# Mutating a minibinder against a bacterial HTH arsR-type domain-containing protein

Target, an HTH arsR-type domain-containing protein: METDNALEALAALAHAIRLAVFRLLVQAGPEGLPAGRIAELMEMPASSLSFHLKELHRAGLLGSRQEGRSILYMARFETMNALLGYLTENCCGGAPCSPVSACSVATESGE

Starting minibinder: SSSRDSNIVWLDFSFVRIAKAEKHIKASLRRGGKSDEEIEKILEKLREFKKVFLAQTDNEELKEMLLN

Modelled complex:
């Protein structure tokens, strides 16, 4: 993941509607939801929602699959993992940092 | 297989991690050779994301984690 990809993902998530849609799709699971169903649950017109779904999909946060005449959307966890890695991969000299404070000085008991 | 409850918990912790770790993220990006301009663009978006996340979350534990 490069800087432009990280900016696109953050910009897509930094919006009330898109954040709520992304959370909704995480809750819906890997099968995802049709765009019309998402519009119903978000209580908004499908035409208004369509722009937000495309922004999330372009940022790589959603996958899509055509099922008949409908497009199903689902959350892509790989993109979230890649974003977290991008932001924190050099925190401990390039080694993976499991906890957020991995780069802080930890005092170990000299037992 | 992941449960839906496990996925939303993971997501919320990931969001808190992104929102709280600004100083660590800045240091990580600088060590990765990012320019000051690239770093500031990322940090600006992180701050915008934090505002949106705080405004939307109903979870008081997550709010407290973000504010402390």
């Amino acid at each position: 993941m490069e800087t432009d990809n990280a900016l696109e993902a953050l910009a897509a998530l930094a919006h009330a509607i898109r954040l709520a849609v992304f959370r909704l799709l995480v809750q819906a699971g890997p099968e995802g939801l049709p765009a019309g169903r998402i519009a119903e649950l978000m209580e908004m017109p499908a035409s208004s929602l369509s722009f937000h779904l495309k922004e999330l999909h372009r940022a790589g946060l959603l996958g899509s699959r055509q099922e008949g005449r409908s497009i199903l959307y689902m959350a892509r966890f790989e993109t979230m993992n890649a974003l977290l890695g991008y932001l924190t991969e050099n925190c401990c000299g390039g080694a993976p940092c499991s906890p957020v404070s991995a780069c802080s000085v930890a005092t170990e008991s000299g037992e | 297989s992941s449960s839906r409850d496990s996925n939303i918990v993971w997501l919320d912790f990931s969001f808190v991690r992104i929102a709280k770790a600004e100083k660590h993220i800045k240091a990580s990006l600088r060590r990765g050779g990012k320019s000051d301009e690239e770093i500031e663009k990322i940090l600006e978006k992180l701050r915008e994301f934090k505002k949106v996340f705080l405004a939307q979350t109903d979870n008081e534990e997550l709010k407290e984690m973000l504010l402390n």

All structures and outcomes described here were predicted by computation, and none was measured in an experiment.

## 1. Positions 15, 28 and 42

The first mutant changed the binder by F to V at position 15, S to H at position 28 and I to Q at position 42. On helix 1, F15 had rested against target L19, F22 and M80, and S28 had hydrogen-bonded to the target backbone at L87, N90 and C91. On helix 2, I42 had touched target A6, L7, L10 and Y86.

Predicted affinity was far lower, and the starting design remained the incumbent. V15 made no lasting contact, H28 met only target Y86, and Q42 only target L7. Thinner hydrophobic packing and lost hydrogen bonds were both plausible causes.

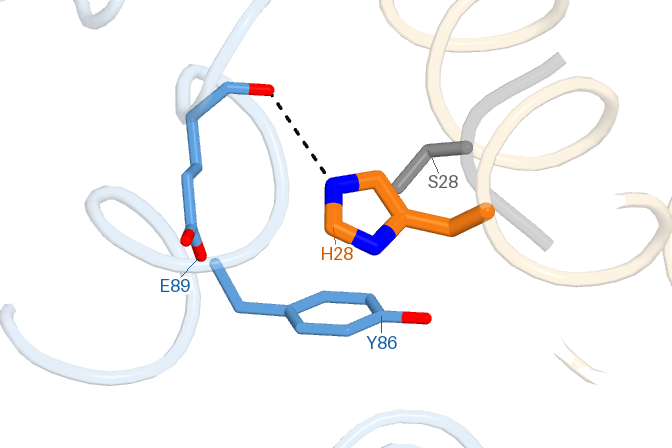
S to H at position 28 near target Y86 and E89, with the old binder overlaid on the new pose (old side chain gray, new orange, target residues blue). In every panel, a dashed line is a polar contact in that particular model; the text follows the consensus of the predictions, so the two can differ.

## 2. Positions 8, 41 and 56

Next came I to Q at position 8, K to M at position 41 and Q to L at position 56. Binder I8 had touched target R23, V26 and Q27, K41 had lain against target L7, and Q56 had hydrogen-bonded to the backbone of target A16.

The set was predicted to be tolerated, and the incumbent stayed. Q8 hydrogen-bonded to target R23, M41 still met target L7, and L56 kept packing against target A16 and L19 without the hydrogen bond. These exchanges may have balanced, or each may have mattered little.

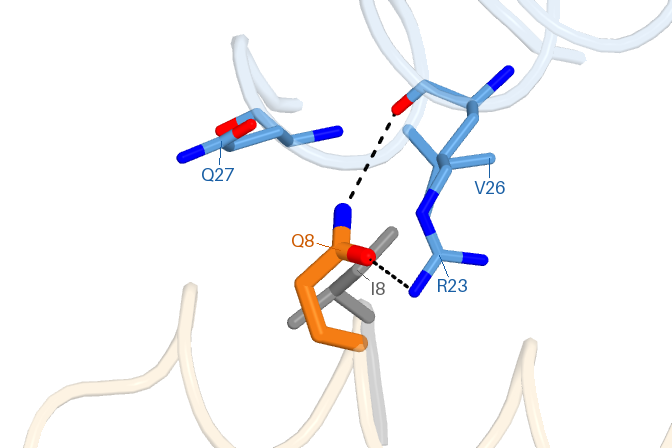
I to Q at position 8, with target R23, V26 and Q27.

## 3. Positions 11, 32 and 49

This mutant combined L to K at position 11, G to P at position 32 and F to R at position 49. Binder L11 had sat among target F22, R23, V26 and M80, G32 had grazed target N90, and F49 had covered target L13 and L19.

A large loss was predicted, and the mutant could not be placed reliably on the target. Two charges facing mostly nonpolar surfaces were a likely cause, although proline might also have disturbed the end of helix 1.

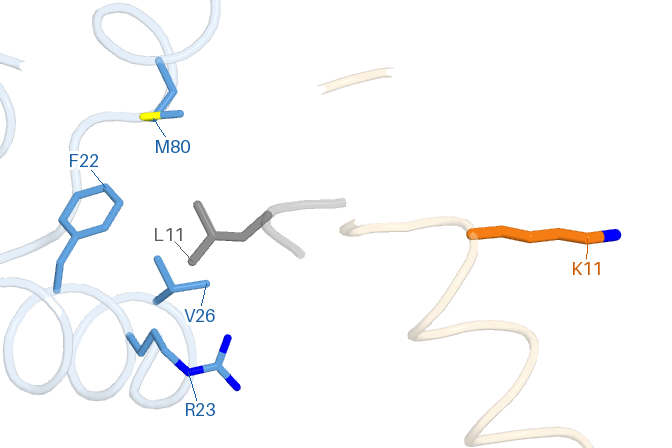
L to K at position 11, overlaid on the earlier pose, with target F22, R23, V26 and M80.

## 4. Position 4

The lone mutation was R to T at position 4, early in helix 1. The arginine had formed a salt bridge with target E31 and a hydrogen bond to the backbone of target A28.

Predicted affinity was essentially unchanged, and the mutation was not kept. T4 only brushed target V26, Q27 and G29, suggesting that the arginine's polar contacts at this edge contributed little.

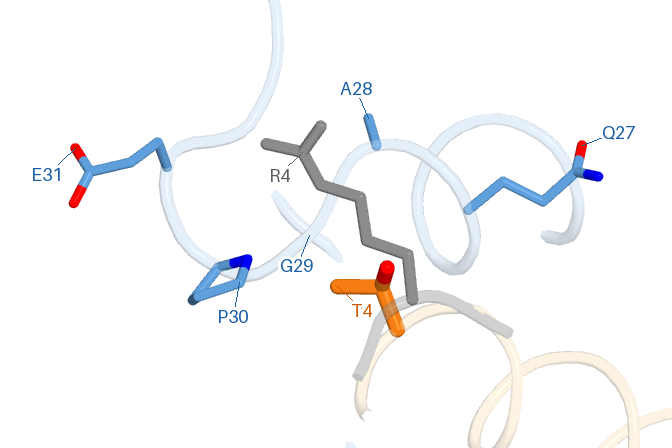
R to T at position 4, beside target Q27 through E31.

## 5. Positions 8, 24 and 56

The mutations were I to L at position 8, H to F at position 24 and Q to L at position 56. Binder I8 had contacted target R23, V26 and Q27, H24 target C91 and C103, and Q56 target A16 and L19.

The incumbent stood, with neither gain nor loss predicted. L8 touched target R23 and Q27, F24 target T88 and C91, and L56 target L19. The replacements apparently preserved enough packing in this pose.

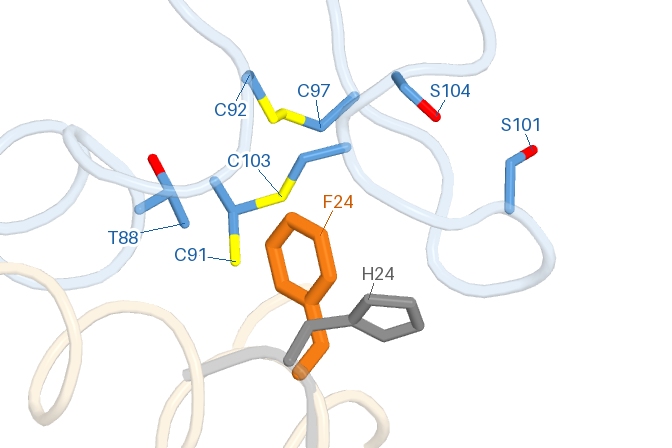
H to F at position 24, with target residues including T88, C91 and C103.

## 6. Position 57

A binder loop received T to V at position 57, where the threonine had made no persistent target contact.

This was predicted to improve binding, and the mutant became the incumbent. V57 also lacked a steady partner, and binder I8 lost its contact with target Q27, so the contacts did not explain the gain.

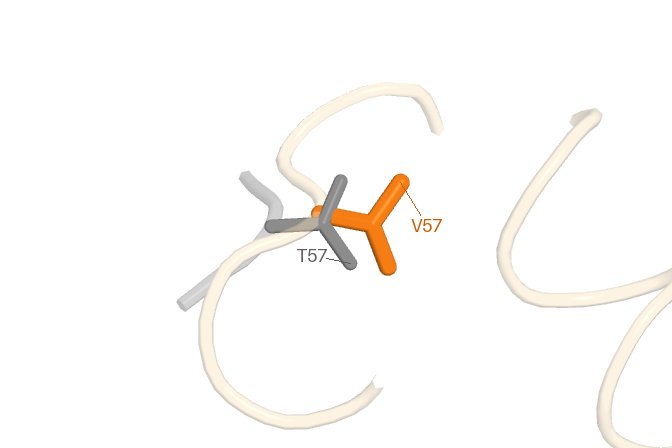
T to V at position 57, with no target residue near enough to show.

## 7. Positions 11, 28 and 46

The V57 design was given L to Y at position 11, S to N at position 28 and L to P at position 46. Binder L11 had touched target F22, R23, V26 and M80, and S28 had hydrogen-bonded to the target backbone at L87 and E89 through C91. In helix 2, L46 had met target L10 and L87.

Predicted affinity was higher, and all three mutations joined V57 in the incumbent. The binder shifted on the target. Y11 packed against target F22, V26 and M80 and hydrogen-bonded to the backbone of target F77. N28 bonded to the backbone of target Y86, and P46 touched target L10. Tyrosine plausibly suited a nonpolar patch with a backbone partner at its rim. Proline usually strains a helix, but here it may have helped the binder settle differently. This mutant did not separate their contributions.

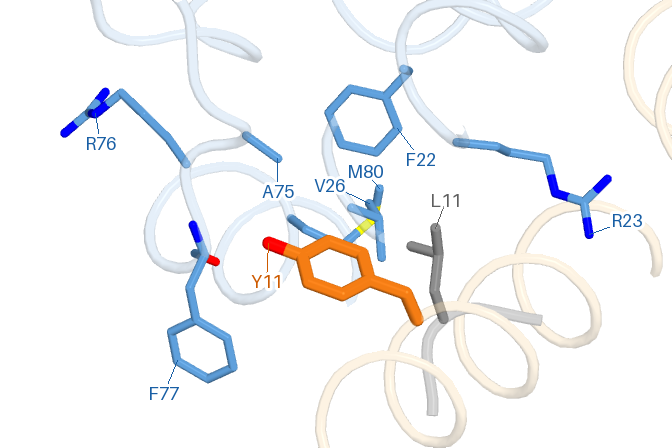
L to Y at position 11, with target residues including F22, V26, F77 and M80.

## 8. Position 46

The reversion P to L at position 46 replaced a proline that had rested on target L10.

It was predicted to be severely damaging. L46 reached target L10 and L87, but the pose moved and binder W10 lost target F77, M80 and N81. Alongside Y11 and N28, proline therefore seemed to support the placement of the whole binder, which outweighed leucine's extra local contact.

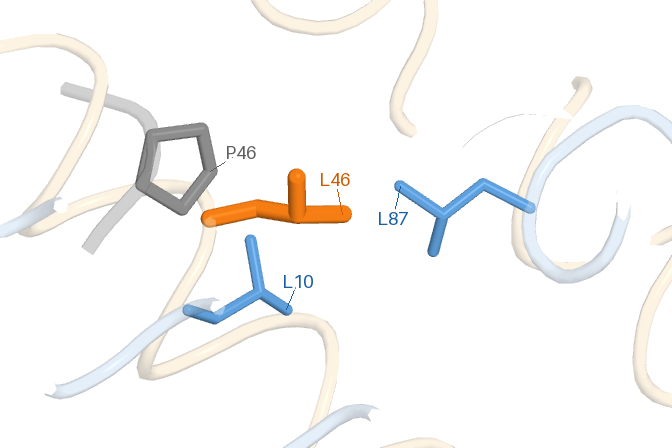
P to L at position 46, with target L10 and L87.

## 9. Positions 14, 41 and 56

This mutant carried S to Q at position 14, K to R at position 41 and Q to E at position 56. Binder S14 had touched target M80 and L84, while K41 now had no steady partner. Q56 had packed against target L19 and A20 and hydrogen-bonded with target A16 and R23.

Predicted affinity fell sharply. Q14 kept only target L84, R41 remained unengaged, and E56 kept only target L19. Crowding at position 14 could have contributed, as could glutamate's inability to donate a side-chain hydrogen bond.

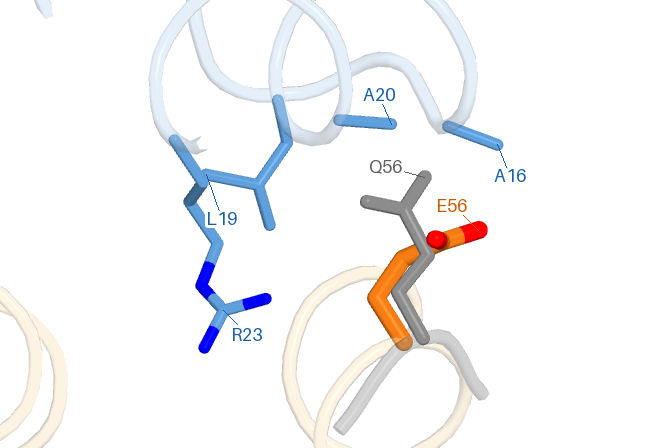
Q to E at position 56, with target A16, L19, A20 and R23.

## 10. Positions 4, 8 and 24

Helix 1 took R to S at position 4, I to L at position 8 and H to Y at position 24. Binder R4 had skimmed target Q27 and A28, I8 had touched target Q27, and H24 had hydrogen-bonded to the target backbone at Y86, L87 and E89.

Together they were predicted to impair binding greatly. S4 and L8 both met target Q27. Y24 bonded to target Y86 and N90 but no longer to L87 or E89. The larger ring may have fitted this target helix end poorly, though it was not tested alone.

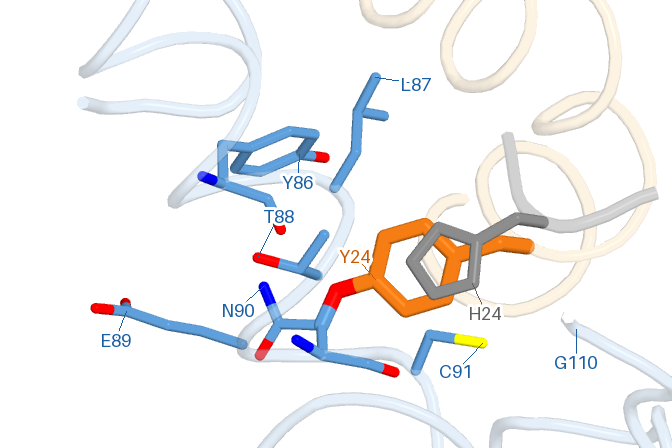
H to Y at position 24, with target Y86 through C91 and G110.

## 11. Positions 25, 42 and 53

The next set was I to K at position 25, I to Y at position 42 and F to Q at position 53. The old residues had contacted target L87, L7 and L19, respectively.

The predicted loss was large, and no dependable model of the complex emerged. Each mutation put a more polar group opposite a target leucine, which probably undermined hydrophobic packing.

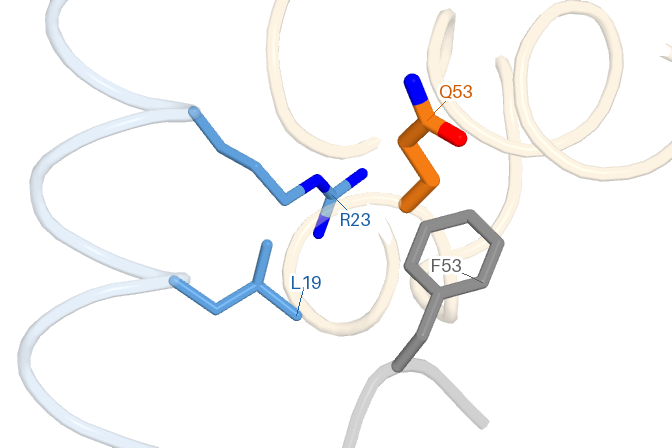
F to Q at position 53, overlaid on the earlier pose, with target L19 and R23.

## 12. Positions 4, 11 and 56

Here R to S at position 4 accompanied Y to I at position 11 and Q to Y at position 56. Binder R4 had made only glancing contacts, while Y11 and Q56 had hydrogen-bonded to the target backbone at F77 and A16, respectively.

Predicted affinity was lower. In a shifted pose, S4 grazed target Q27, I11 met target F22, R23 and V26, and Y56 met target L19 and A20. Packing alone perhaps could not replace the missing hydrogen bonds.

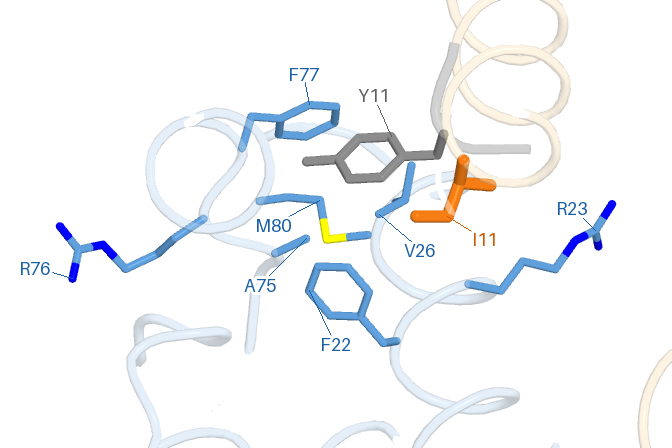
Y to I at position 11, with target residues including F22, R23, V26 and F77.

## 13. Position 14

The mutation S to Q at position 14 was made alone, replacing a serine that had sat against target M80 and L84.

It was predicted to be damaging, though less so than mutant 9. Q14 retained only target L84, while binder W10 lost target N81 and binder N28 lost its hydrogen bond to target Y86. A small side chain probably let helix 1 lie closer to the target.

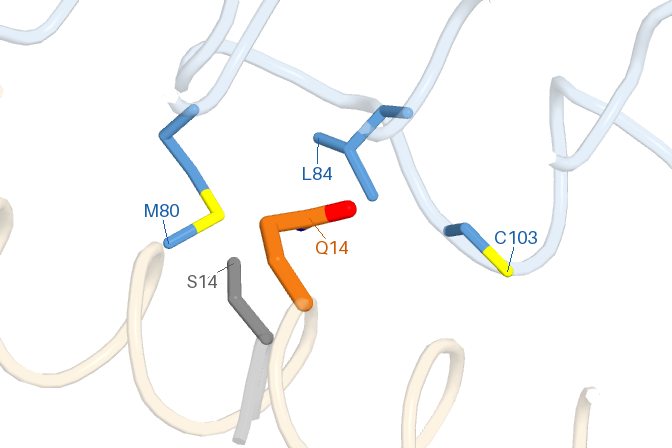
S to Q at position 14, with target M80, L84 and C103.

## 14. Positions 8, 46 and 56

This mutant joined I to L at position 8, P to L at position 46 and Q to V at position 56. Binder I8 had touched target Q27, P46 target L10, and Q56 target A16, L19, A20 and R23.

A loss was predicted. L8 added target R23 and V26, L46 hardly reached target L10, and V56 packed without hydrogen bonds. The pose moved and binder W10 lost the same partners as in mutant 8, pointing to proline's removal as a contributor.

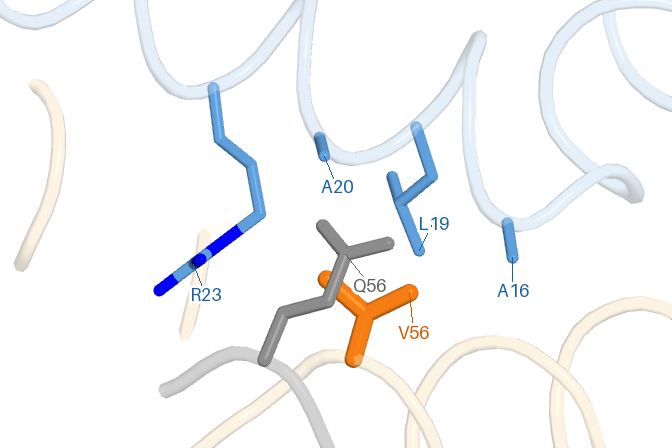
Q to V at position 56, with target A16, L19, A20 and R23.

## 15. Position 41

In helix 2, K to R at position 41 replaced a lysine with no stable target contact.

The swap was predicted to be tolerated and was not carried forward. R41 found no partner either. The larger loss in mutant 9 than in mutant 13 thus probably came from E56 or from the combination.

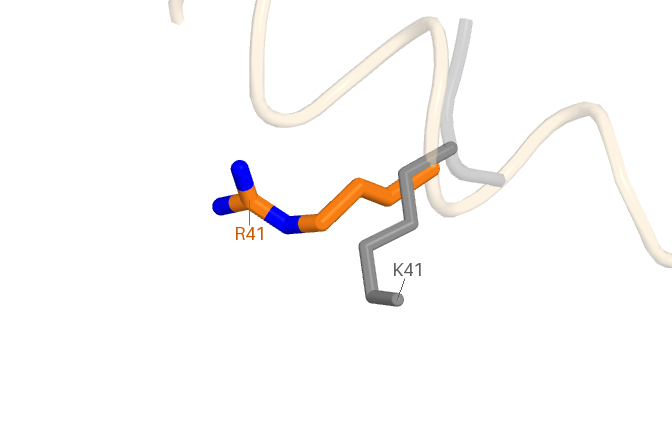
K to R at position 41, with no target residue within drawing range.

## 16. Positions 4, 11 and 46

The mutations were R to S at position 4, Y to I at position 11 and P to L at position 46. Binder R4 had brushed target Q27 and A28, Y11 had engaged target F22, V26, F77 and M80, and P46 had touched target L10.

The trio was predicted to impair binding. S4 stayed marginal, L46 met target L10, and I11 kept the tyrosine's neighbors without its hydrogen bond. The binder shifted, and its S14 and I18 lost target M80, again suggesting less favorable seating without the proline.

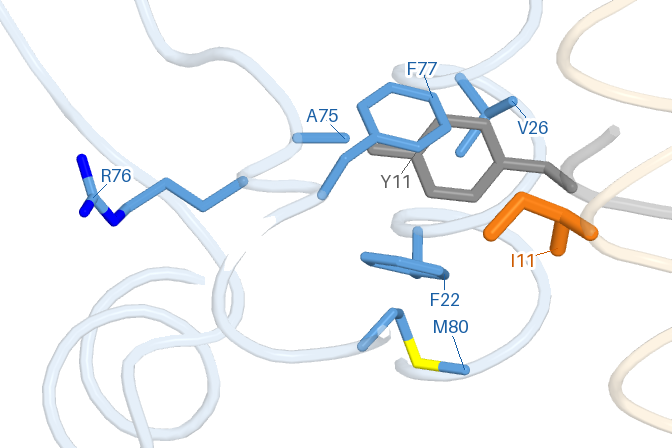
Y to I at position 11, with target residues including F22, V26, F77 and M80.

## 17. Positions 27, 42 and 45

This mutant had A to V at position 27, I to V at position 42 and K to E at position 45. Binder A27 had grazed target E108, I42 had met target L7, and K45 had lain against target A11 and A14.

Predicted affinity was much lower, and the binder's placement became too uncertain to read contacts. Charge reversal near the target's acidic first helix or reduced packing at position 42 might have been responsible.

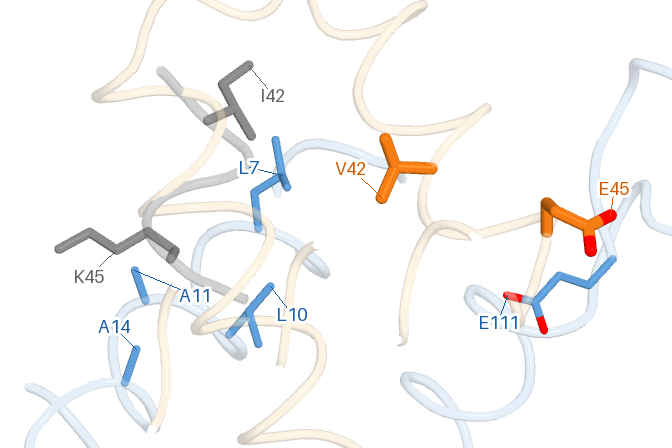
K to E at position 45 and I to V at position 42, overlaid on the earlier pose, with target residues including L7, L10, A11 and A14.

## 18. Position 45

The single mutation K to I at position 45 replaced the lysine that had touched target A11 and A14.

The result was a predicted loss. I45 met target L10 and A11, while binder W10 and S14 both lost target M80. Lysine's long, flexible chain may have fitted this alanine surface better than a shorter, branched one.

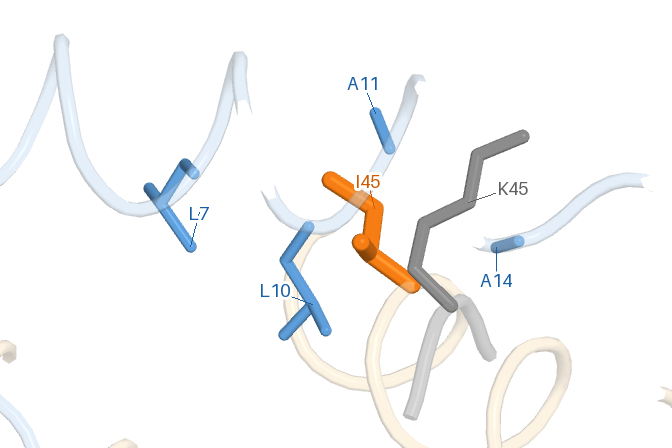
K to I at position 45, with target L7, L10, A11 and A14.

## The resulting design and what the predictions favored

The best design was mutant 7, which carried Y11, N28, P46 and V57 and had higher predicted affinity than the start.

Final sequence: SSSRDSNIVWYDFSFVRIAKAEKHIKANLRRGGKSDEEIEKILEKPREFKKVFLAQVDNEELKEMLLN

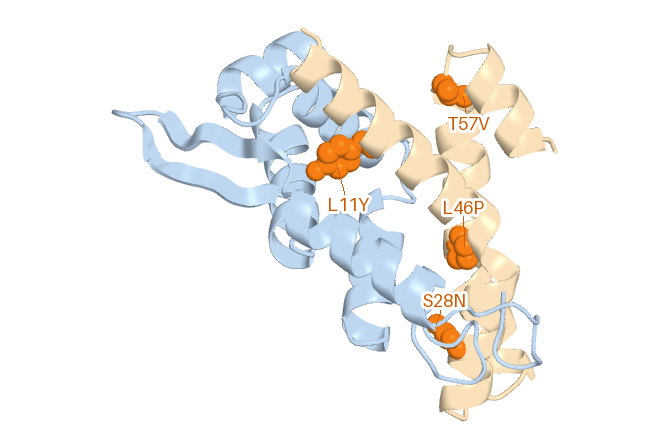
The final complex, with the target pale blue, the binder pale orange and side chains that differ from the start as orange spheres.

The predictions favored a hydrophobic face spanning two binder helices. W10, Y11, F15, I18 and I25 covered the target around F22, M80, L84 and L87, while I42, F49, V52 and F53 covered it around L7, L13 and L19. Side chains able to hydrogen-bond to the target backbone appeared useful at binder positions 11, 24, 28 and 56 in the final pose, although that evidence came from combined mutations.

Single mutations supported a small serine at 14, lysine over isoleucine at 45, proline at 46 in the final background, and valine at 57. Positions 4 and 41 accepted the single changes tried. The predictions argued against placing charged or polar groups on the hydrophobic face without a partner, and against adding local packing at the cost of helix 1's contacts around target M80.